# Fitting an antibody to a PRC-barrel protein

How does an antibody grip a surface made largely of glycines, small polar side chains and scattered charges? Such groups are comfortable in water, so burying them pays only if the binder supplies well-placed partners. That was the problem posed by this site on a PRC-barrel domain-containing protein from Rhodobacterales, where polar strands and loops lie beside a hydrophobic patch.

Target sequence: MTTGNHNLIAANDVSGTAVYGADNSKVGSIDRVMIDKRSGKVAYAVMTFGGVLGIGGSERPVPWNTLTYDTDLGGYKTSITEDQLKTAPQSQSGWENDRDWETRTHQTYGTQPYWI

Starting antibody Fv: VH: QVQLVQSGAEVKKPGSSVKVSCKASGYTFTRYAYNWVRQAPGQGLEWMGRIYAGPGNTDYNGKFKGRVTITADKSTSTAYMELSSLRSEDTAVYYCARSDASSDVIQYWGQGTLVTVSS VL: DIVMTQTPLSLPVTPGEPASISCRSSKSVVSSFGIHKLYWYLQKPGQSPQLLIYQLSNRFSGVPDRFSGSGSGTDFTLKISRVEAEDVGVYYCAQDGLTDVTFGGGTKVEIK

Here is the predicted structure of the unmutated complex.
């Protein structure tokens, strides 16, 4: 068995990548990433928070810079708090084209928008 | 309907290896984790490990000391568990069980594969 | 690792009456978001286990409402408000910690 530390992951393979909270318990997983077409940067992870919201919870886009890779866990740690998750604007169809929604989302998570 | 179909029963000699397969139905194989849980005759459940089918990382129960290897083949939607250096106490029914990768809740179980280790 | 201790080991019941199964963990199963990573499974005779309750008290899809989970910290209870013949089998509690999953020893529920 080989447990390598990989610096890259194919975008198609990101689904199922674990996200951990401060106590290293799993809080959710990534479904997909949203890439800013112009800069090529990853802007958001679209996640489910099954470790917090249970089975069947809706997808939640979170700013990519709330996630920090942790090689020991083999996934990402998040700075997102329960309060932030509960107060974040709900995503609706077309959210990725809604700059007002994106601005409120970044404000909730305390992150600088990717377009600045 | 979620289905996990495991390979058939096996009879093995001590010291050999066994590889059990678990074929998942569904186009979202990579969004789940596949757990392996065994049950010796008349005994309780013992978790062996899991693989997250998307990123490919694994967690193992240290009791098995590297005798277990869990893999996933995305192209066939199939998870595998290989147990090496078999002993008679490894006689058990081996279950694969799908968990939601986001919650790790084990939701669905395969039918089980009986592995008998005897001389 | 976390040890899960179930009581009783065997629970004979009369149909129509309530049943209660206890599970104790050696360490807290509560995550940083306040979620109990505590689960209940039923293994009916000759069958694979099936999920009943997840994250302490949530019934899985298709599980009758006569099943309920409760507890806190390290002490947990599964209740069956009115046992039916189809409820016979072995009940397992489980926790899913950081890197491992552990099951309790099981409680065999049978009709007396």
């Amino acid at each position: 068995m080989t447990t390598g530390n990989h610096n890259l992951i194919a975008a198609n393979d990101v689904s199922g990548t674990a996200v951990y909270g401060a106590d290293n318990s799993k809080v959710g997983s990534i479904d997909r990433v949203m890439i800013d077409k112009r800069s090529g940067k990853v802007a958001y992870a679209v996640m489910t928070f099954g470790g917090v919201l249970g089975i069947g919870g809706s997808e939640r886009p979170v700013p990519w810079n709330t996630l920090t890779y942790d090689t020991d866990l083999g996934g990402y740690k998040t700075s997102i708090t329960e309060d932030q998750l509960k107060t974040a604007p709900q995503s609706q169809s077309g959210w990725e084209n809604d700059r007002d929604w994106e601005t409120r989302t970044h404000q909730t998570y305390g992150t600088q928008p990717y377009w600045i | 309907q979620v289905q996990l179909v495991q390979s058939g029963a096996e009879v093995k000699k001590p010291g050999s290896s066994v590889k059990v397969s678990c074929k998942a139905s569904g186009y979202t194989f990579t969004r789940y984790a596949y757990n392996w849980v065994r049950q010796a005759p008349g005994q309780g459940l013992e978790w062996m490990g899991r693989i997250y089918a998307g990123p490919g990382n694994t967690d193992y129960n240290g009791k098995f000391k590297g005798r277990v290897t869990i893999t996933a083949d995305k192209s066939t939607s199939t998870a595998y568990m290989e147990l090496s250096s078999l002993r008679s106490e490894d006689t058990a029914v081996y279950y694969c069980a799908r968990s939601d990768a986001s919650s790790d809740v084990i939701q669905y179980w395969g039918q089980g594969t009986l592995v008998t280790v005897s001389s | 690792d976390i040890v899960m201790t179930q009581t009783p080991l065997s629970l004979p019941v009369t149909p129509g009456e309530p049943a209660s199964i206890s599970c104790r963990s050696s360490k807290s199963v509560v995550s940083s978001f306040g979620i109990h990573k505590l689960y209940w499974y039923l293994q009916k005779p000759g069958q694979s286990p099936q999920l009943l309750i997840y994250q302490l008290s949530n019934r899985f899809s298709g599980v009758p409402d006569r099943f309920s989970g409760s507890g806190s910290g390290t002490d947990f209870t599964l209740k069956i408000s009115r046992v039916e013949a189809e409820d016979v089998g072995v009940y397992y509690c489980a926790q899913d910690g950081l890197t491992d999953v552990t099951f309790g020893g099981g409680t065999k529920v049978e009709i007396k």

Residues are numbered sequentially along each chain, not by an antibody scheme. Every structure, and every verdict on whether a change strengthened, weakened or preserved binding, came from computation rather than measurement.

In the starting antibody, the first working design, heavy-chain R31, K74 and D104 formed salt bridges with target D31, D13 and K26, respectively. Light-chain F33 lay against the hydrophobic patch around target V27.

## Light-chain S31->T

Light-chain S31->T gave a poorer predicted binder. Serine had only grazed target D23, S25 and G51, whereas threonine, with its extra methyl group, rested against S25. Heavy-chain N57 also gained a hydrogen bond to the target G74 backbone. These contacts did not explain the decline.

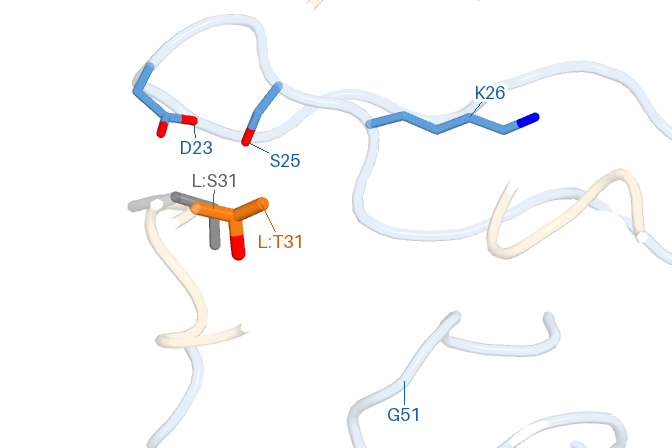
Light-chain S31->T near target D23, S25 and G51, with the old side chain gray, the new one orange and target residues blue. The close-ups each come from a single predicted structure, whose polar contacts are dashed; only those that persist from model to model count as bonds in the text.

## Heavy-chain P55->Q + light-chain I35->N + light-chain Q55->N

Together, these three changes made a far poorer predicted binder. Originally, heavy-chain P55 had covered target G16 and T17, light-chain I35 had met target G51 and V52, and light-chain Q55 had hydrogen-bonded to the target G50 backbone. The new complex could not be modelled reliably. Making two nonpolar contacts polar while shortening a hydrogen-bonding side chain was plausibly costly, but no single change could be blamed.

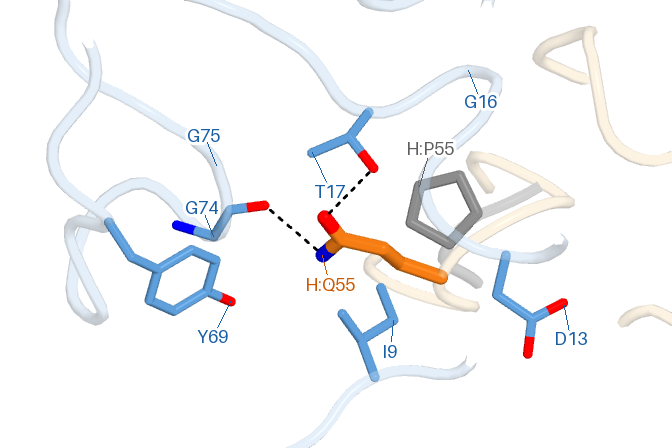
Heavy-chain P55->Q near target D13, G16 and T17.

## Heavy-chain R31->F

With phenylalanine replacing heavy-chain R31, the design was a poorer predicted binder. The ring leaned on target S15 but could not reproduce arginine's salt bridge to target D31. Contact with a small polar residue was apparently inadequate payment for a lost charge pair.

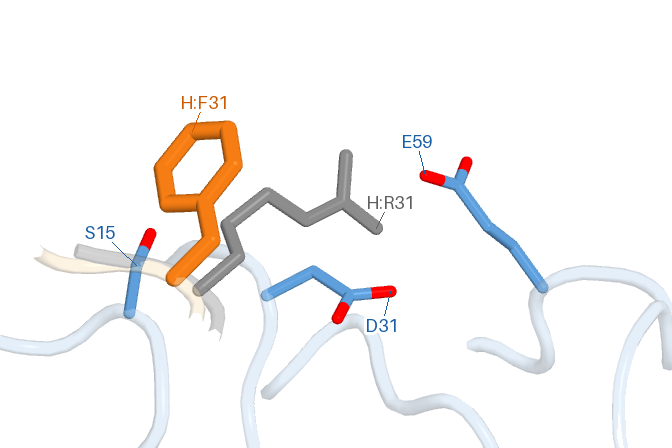
Heavy-chain R31->F with target S15, D31 and E59.

## Heavy-chain A101->P

Heavy-chain A101->P produced a better predicted binder and became the working design. In CDR-H3, the third heavy-chain binding loop, alanine's backbone had hydrogen-bonded to target K26. Proline instead nestled against target G16 and S29, while the light-chain S32 backbone gained a hydrogen bond to target S25. Proline's compact ring may have suited those small residues, and its restricted backbone may have steadied the loop.

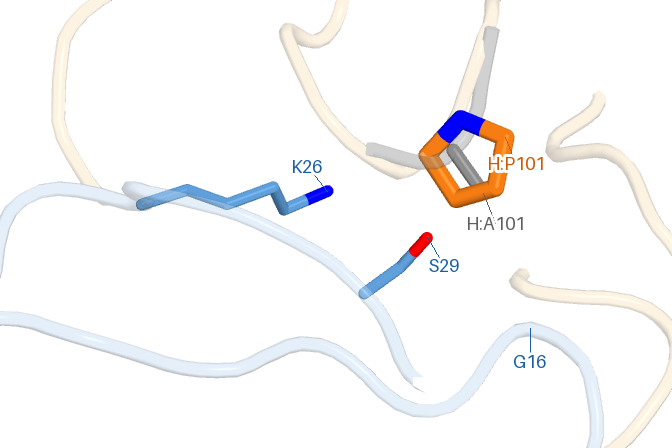
Heavy-chain A101->P beside target G16, K26 and S29.

## Light-chain F33->L

Leucine in place of light-chain F33 made a poorer predicted binder. It kept phenylalanine's contacts with target V27, F49 and L85 and added T81 and E82. Elsewhere, however, heavy-chain V105 left target I55, light-chain I35 left target G51, and light-chain S32 lost its bond to target S25. The broad aromatic ring may have helped seat the surrounding loops.

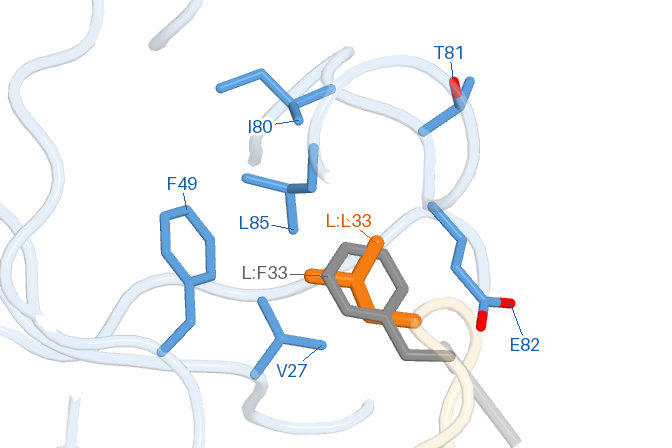
Light-chain F33->L among target V27, F49, T81, E82 and L85.

## Heavy-chain S102->H

The design carrying heavy-chain S102->H was a poorer predicted binder. Serine had fitted against target G28 and T48. Histidine hydrogen-bonded to target S29 and T48 and reached D31, but the antibody shifted. Despite some new packing elsewhere, light-chain S32 lost its bonds to target D23 and S25, and heavy-chain V105 lost target I55. The ring probably needed more room than this spot offered.

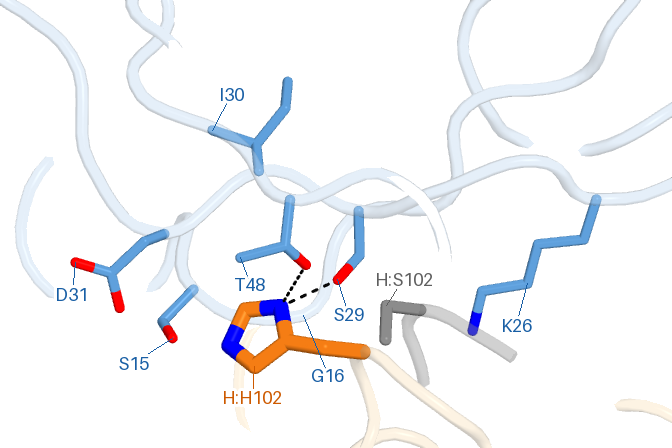
Heavy-chain S102->H with target S29, D31 and T48.

## Light-chain L98->H

Light-chain L98->H yielded a comparable predicted binder and was not kept. This CDR-L3 side chain moved from target N24 and S25 to target Y20 and L73, apparently exchanging one resting place for another of similar value.

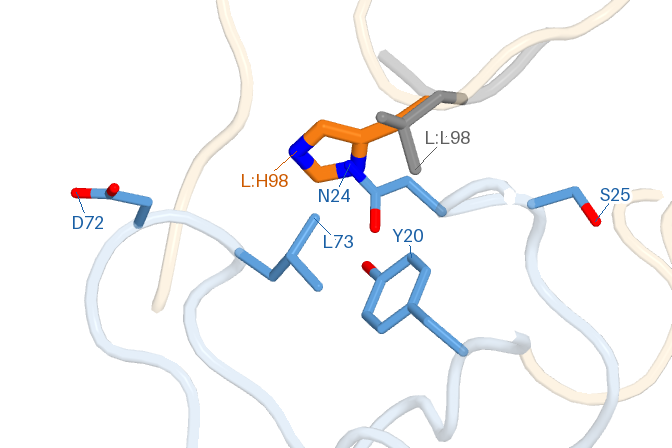
Light-chain L98->H near target Y20, N24, S25 and L73.

## Light-chain F33->Y

Tyrosine at light-chain position 33 left predicted binding about the same, so phenylalanine stayed. The ring still met target V27 but traded F49 and L85 for V52, T81 and E82, and tyrosine hydrogen-bonded to the target I80 backbone. Light-chain L98 lost contact with target N24. Set beside the leucine result, this suggested that the aromatic ring mattered more than the hydroxyl.

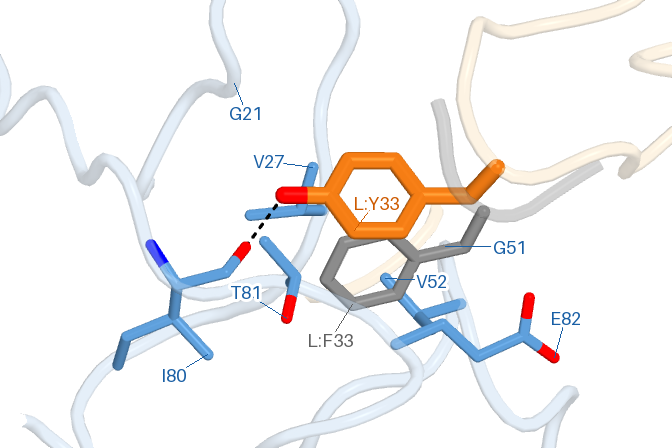
Light-chain F33->Y among target V27, V52, I80, T81 and E82.

## Heavy-chain P101->T + heavy-chain D104->L + light-chain S31->T

This combination was a far poorer predicted binder, with no trustworthy bound structure. It removed the proline lying against target G16 and S29 and the aspartate paired with target K26, and it repeated an unfavorable light-chain change. Leucine cannot balance a lysine's charge, making the lost salt bridge a reasonable suspect, though that change was never tested alone.

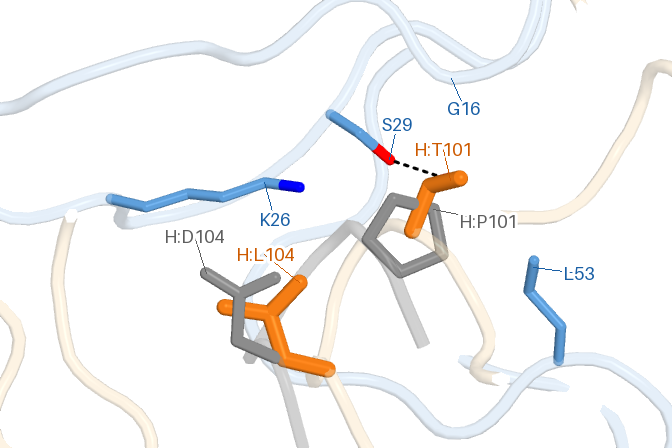
Heavy-chain P101->T + D104->L near target G16, K26 and S29.

## Heavy-chain P55->R

Changing heavy-chain P55 to arginine gave a far poorer predicted binder. Proline had held this part of CDR-H2 against target G16 and T17, and no dependable placement emerged without it. Both this design and the one containing glutamine here were consistent with a need for a compact, rigid residue.

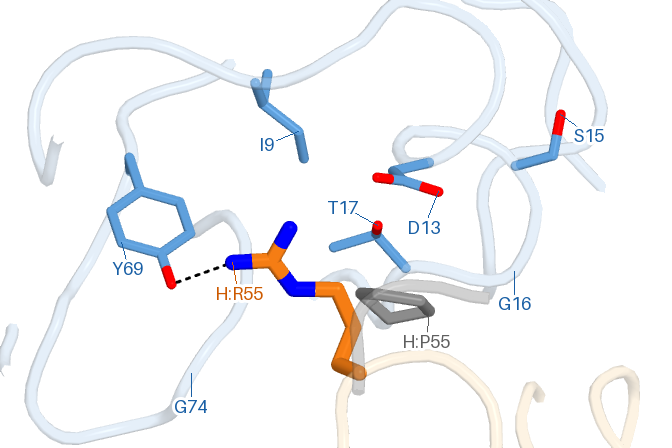
Heavy-chain P55->R with target D13, G16 and T17.

## Heavy-chain Y52->W

Heavy-chain Y52->W made the antibody a much poorer predicted binder. Tyrosine had both lain against target K26 and hydrogen-bonded to it. Tryptophan is bulkier and lacks the hydroxyl, either of which might have mattered, but the modelled complex was too uncertain to tell.

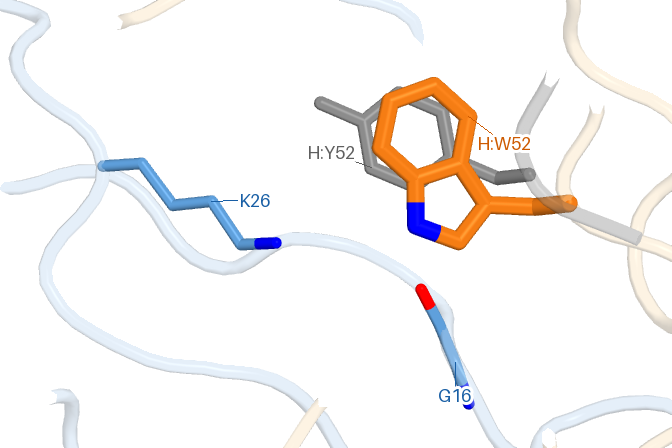
Heavy-chain Y52->W beside target G16 and K26.

## Heavy-chain G54->N

With heavy-chain G54->N, the design was a far poorer predicted binder. Glycine had only skimmed target D13 and S15, while asparagine hydrogen-bonded to both backbones. Other contacts appeared too, but the salt bridge from heavy-chain K74 to target D13 broke, and heavy-chain P55 and P101 lost target T17 and G16, respectively. Accommodating a side chain seemingly disrupted more valuable interactions.

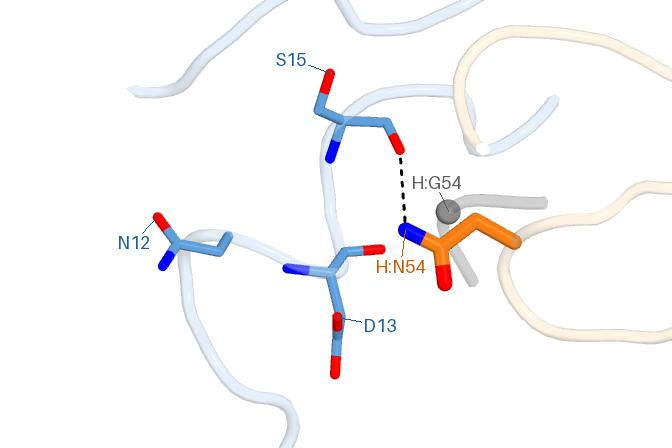
Heavy-chain G54->N near target N12, D13 and S15.

## Heavy-chain D100->S + light-chain S31->R + light-chain L98->P

These changes gave a similar predicted binder and were not carried forward. Heavy-chain position 100 remained peripheral, brushing target K26 instead of I55. Light-chain R31 settled against target S25, while light-chain P98 kept only target N24 of leucine's partners. Heavy-chain V105 lost target I55. The individual effects may have been small or may have cancelled.

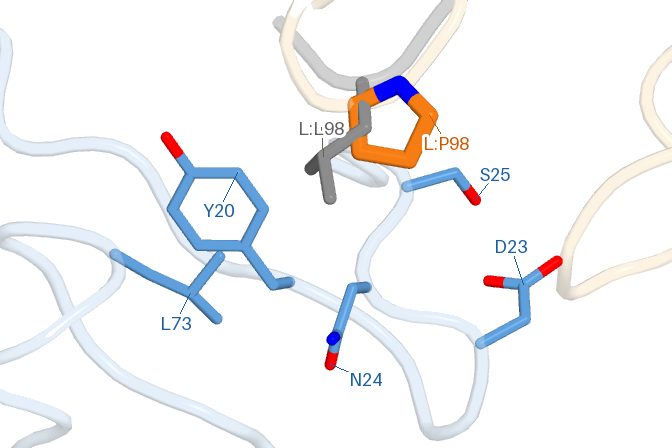
Light-chain L98->P with target Y20, N24 and S25.

## Light-chain G97->K

Light-chain G97->K created a far better predicted binder, which became the working design. Glycine had made no consistent target contact. Lysine lay along target S25 and formed a backbone-to-backbone hydrogen bond with target K26. Light-chain F33 and I35 added contacts with target I80 and V52, respectively, although losses included the hydrogen bond from heavy-chain Y52 to target K26.

The new lysine formed no salt bridge with the target. Its benefit may instead have come from packing, and from replacing a flexible glycine with a residue that held the backbone in a bonding position.

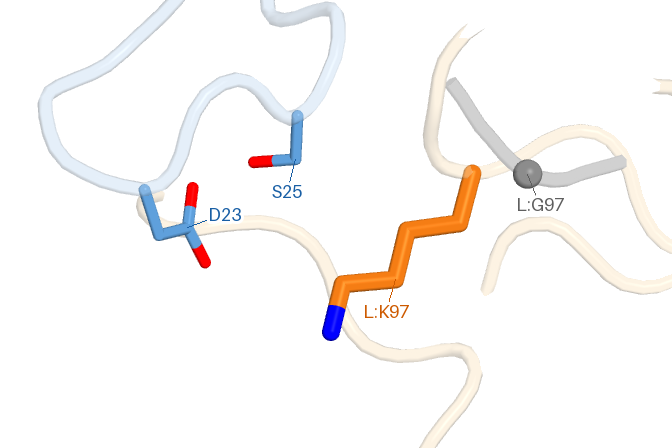
Light-chain G97->K beside target D23 and S25.

## Heavy-chain G54->K

Lysine in place of heavy-chain G54 resulted in a far poorer predicted binder. It hydrogen-bonded to target S15, which glycine had scarcely reached, and CDR-H3 gained contacts. However, heavy-chain R31 lost its salt bridge to target D31, and heavy-chain Y52 came off target A18. As with asparagine, a new local bond accompanied a broken charge pair, suggesting that the loop needed glycine's small size or backbone freedom.

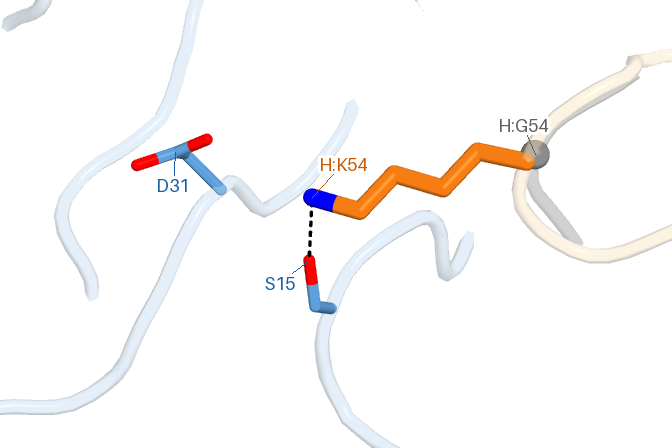
Heavy-chain G54->K near target S15 and D31, with the old binder laid onto the new pose.

## Light-chain S31->N + S32->Y + L98->Y

These three light-chain changes made a better predicted binder and were all kept. Light-chain N31 hydrogen-bonded to the target K26 backbone, which light-chain K37 released. Light-chain Y32 gave up serine's side-chain bond to target S25 but retained the backbone one and spread across target G21, A22 and D23. Light-chain Y98 covered target N24 and S25, losing leucine's backbone bond to target K26. Flat rings plausibly suited this loop of small residues, but the gain could be credited only to the combination.

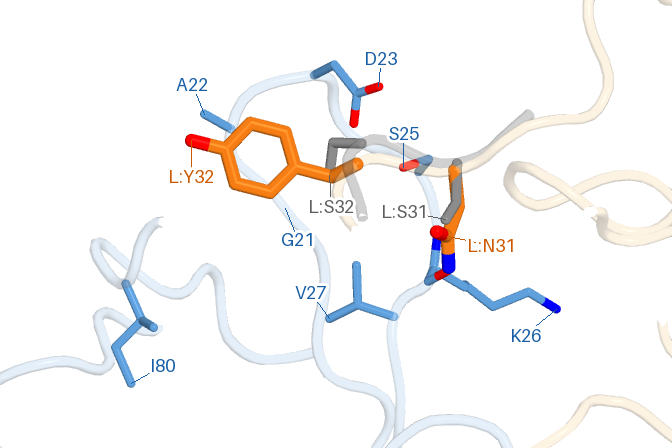
Light-chain S32->Y + S31->N with target G21, A22, D23, S25 and K26.

## What this target wants from a binder

That last design was the best overall, and a far better predicted binder than the start, with a confidently modelled interface. It carried heavy-chain A101->P and light-chain S31->N + S32->Y + G97->K + L98->Y.

Final sequence: VH: QVQLVQSGAEVKKPGSSVKVSCKASGYTFTRYAYNWVRQAPGQGLEWMGRIYAGPGNTDYNGKFKGRVTITADKSTSTAYMELSSLRSEDTAVYYCARSDPSSDVIQYWGQGTLVTVSS VL: DIVMTQTPLSLPVTPGEPASISCRSSKSVVNYFGIHKLYWYLQKPGQSPQLLIYQLSNRFSGVPDRFSGSGSGTDFTLKISRVEAEDVGVYYCAQDKYTDVTFGGGTKVEIK

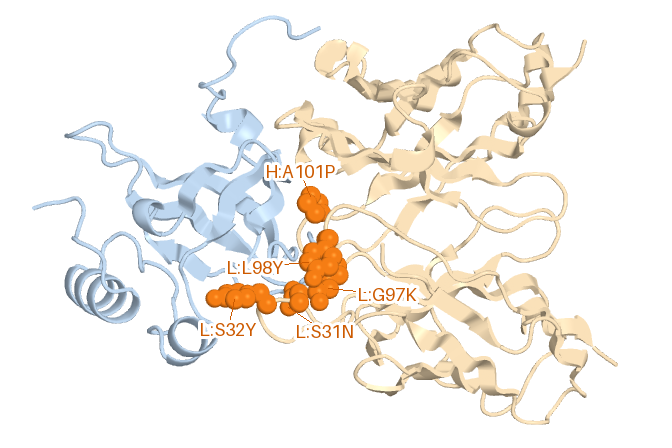
The whole final complex, with the target pale blue, the binder pale orange and side chains that differ from the start as orange spheres.

The predictions favored surrounding target K26, with heavy-chain D104 and light-chain D96 meeting its charge and light-chain N31 and K97 bonding to its backbone. They favored an aromatic ring at light-chain 33 for the hydrophobic patch and, as part of a combination, tyrosines at light-chain 32 and 98 over the target loop from G21 to S25.

On the heavy chain, the preferred design kept R31 and K74 opposite target aspartates, tyrosine at 52, and compact residues where the surfaces came close: G54, P55, P101 and S102. The predictions argued against enlarging those residues or giving up salt bridges, even when the replacement offered a new hydrogen bond.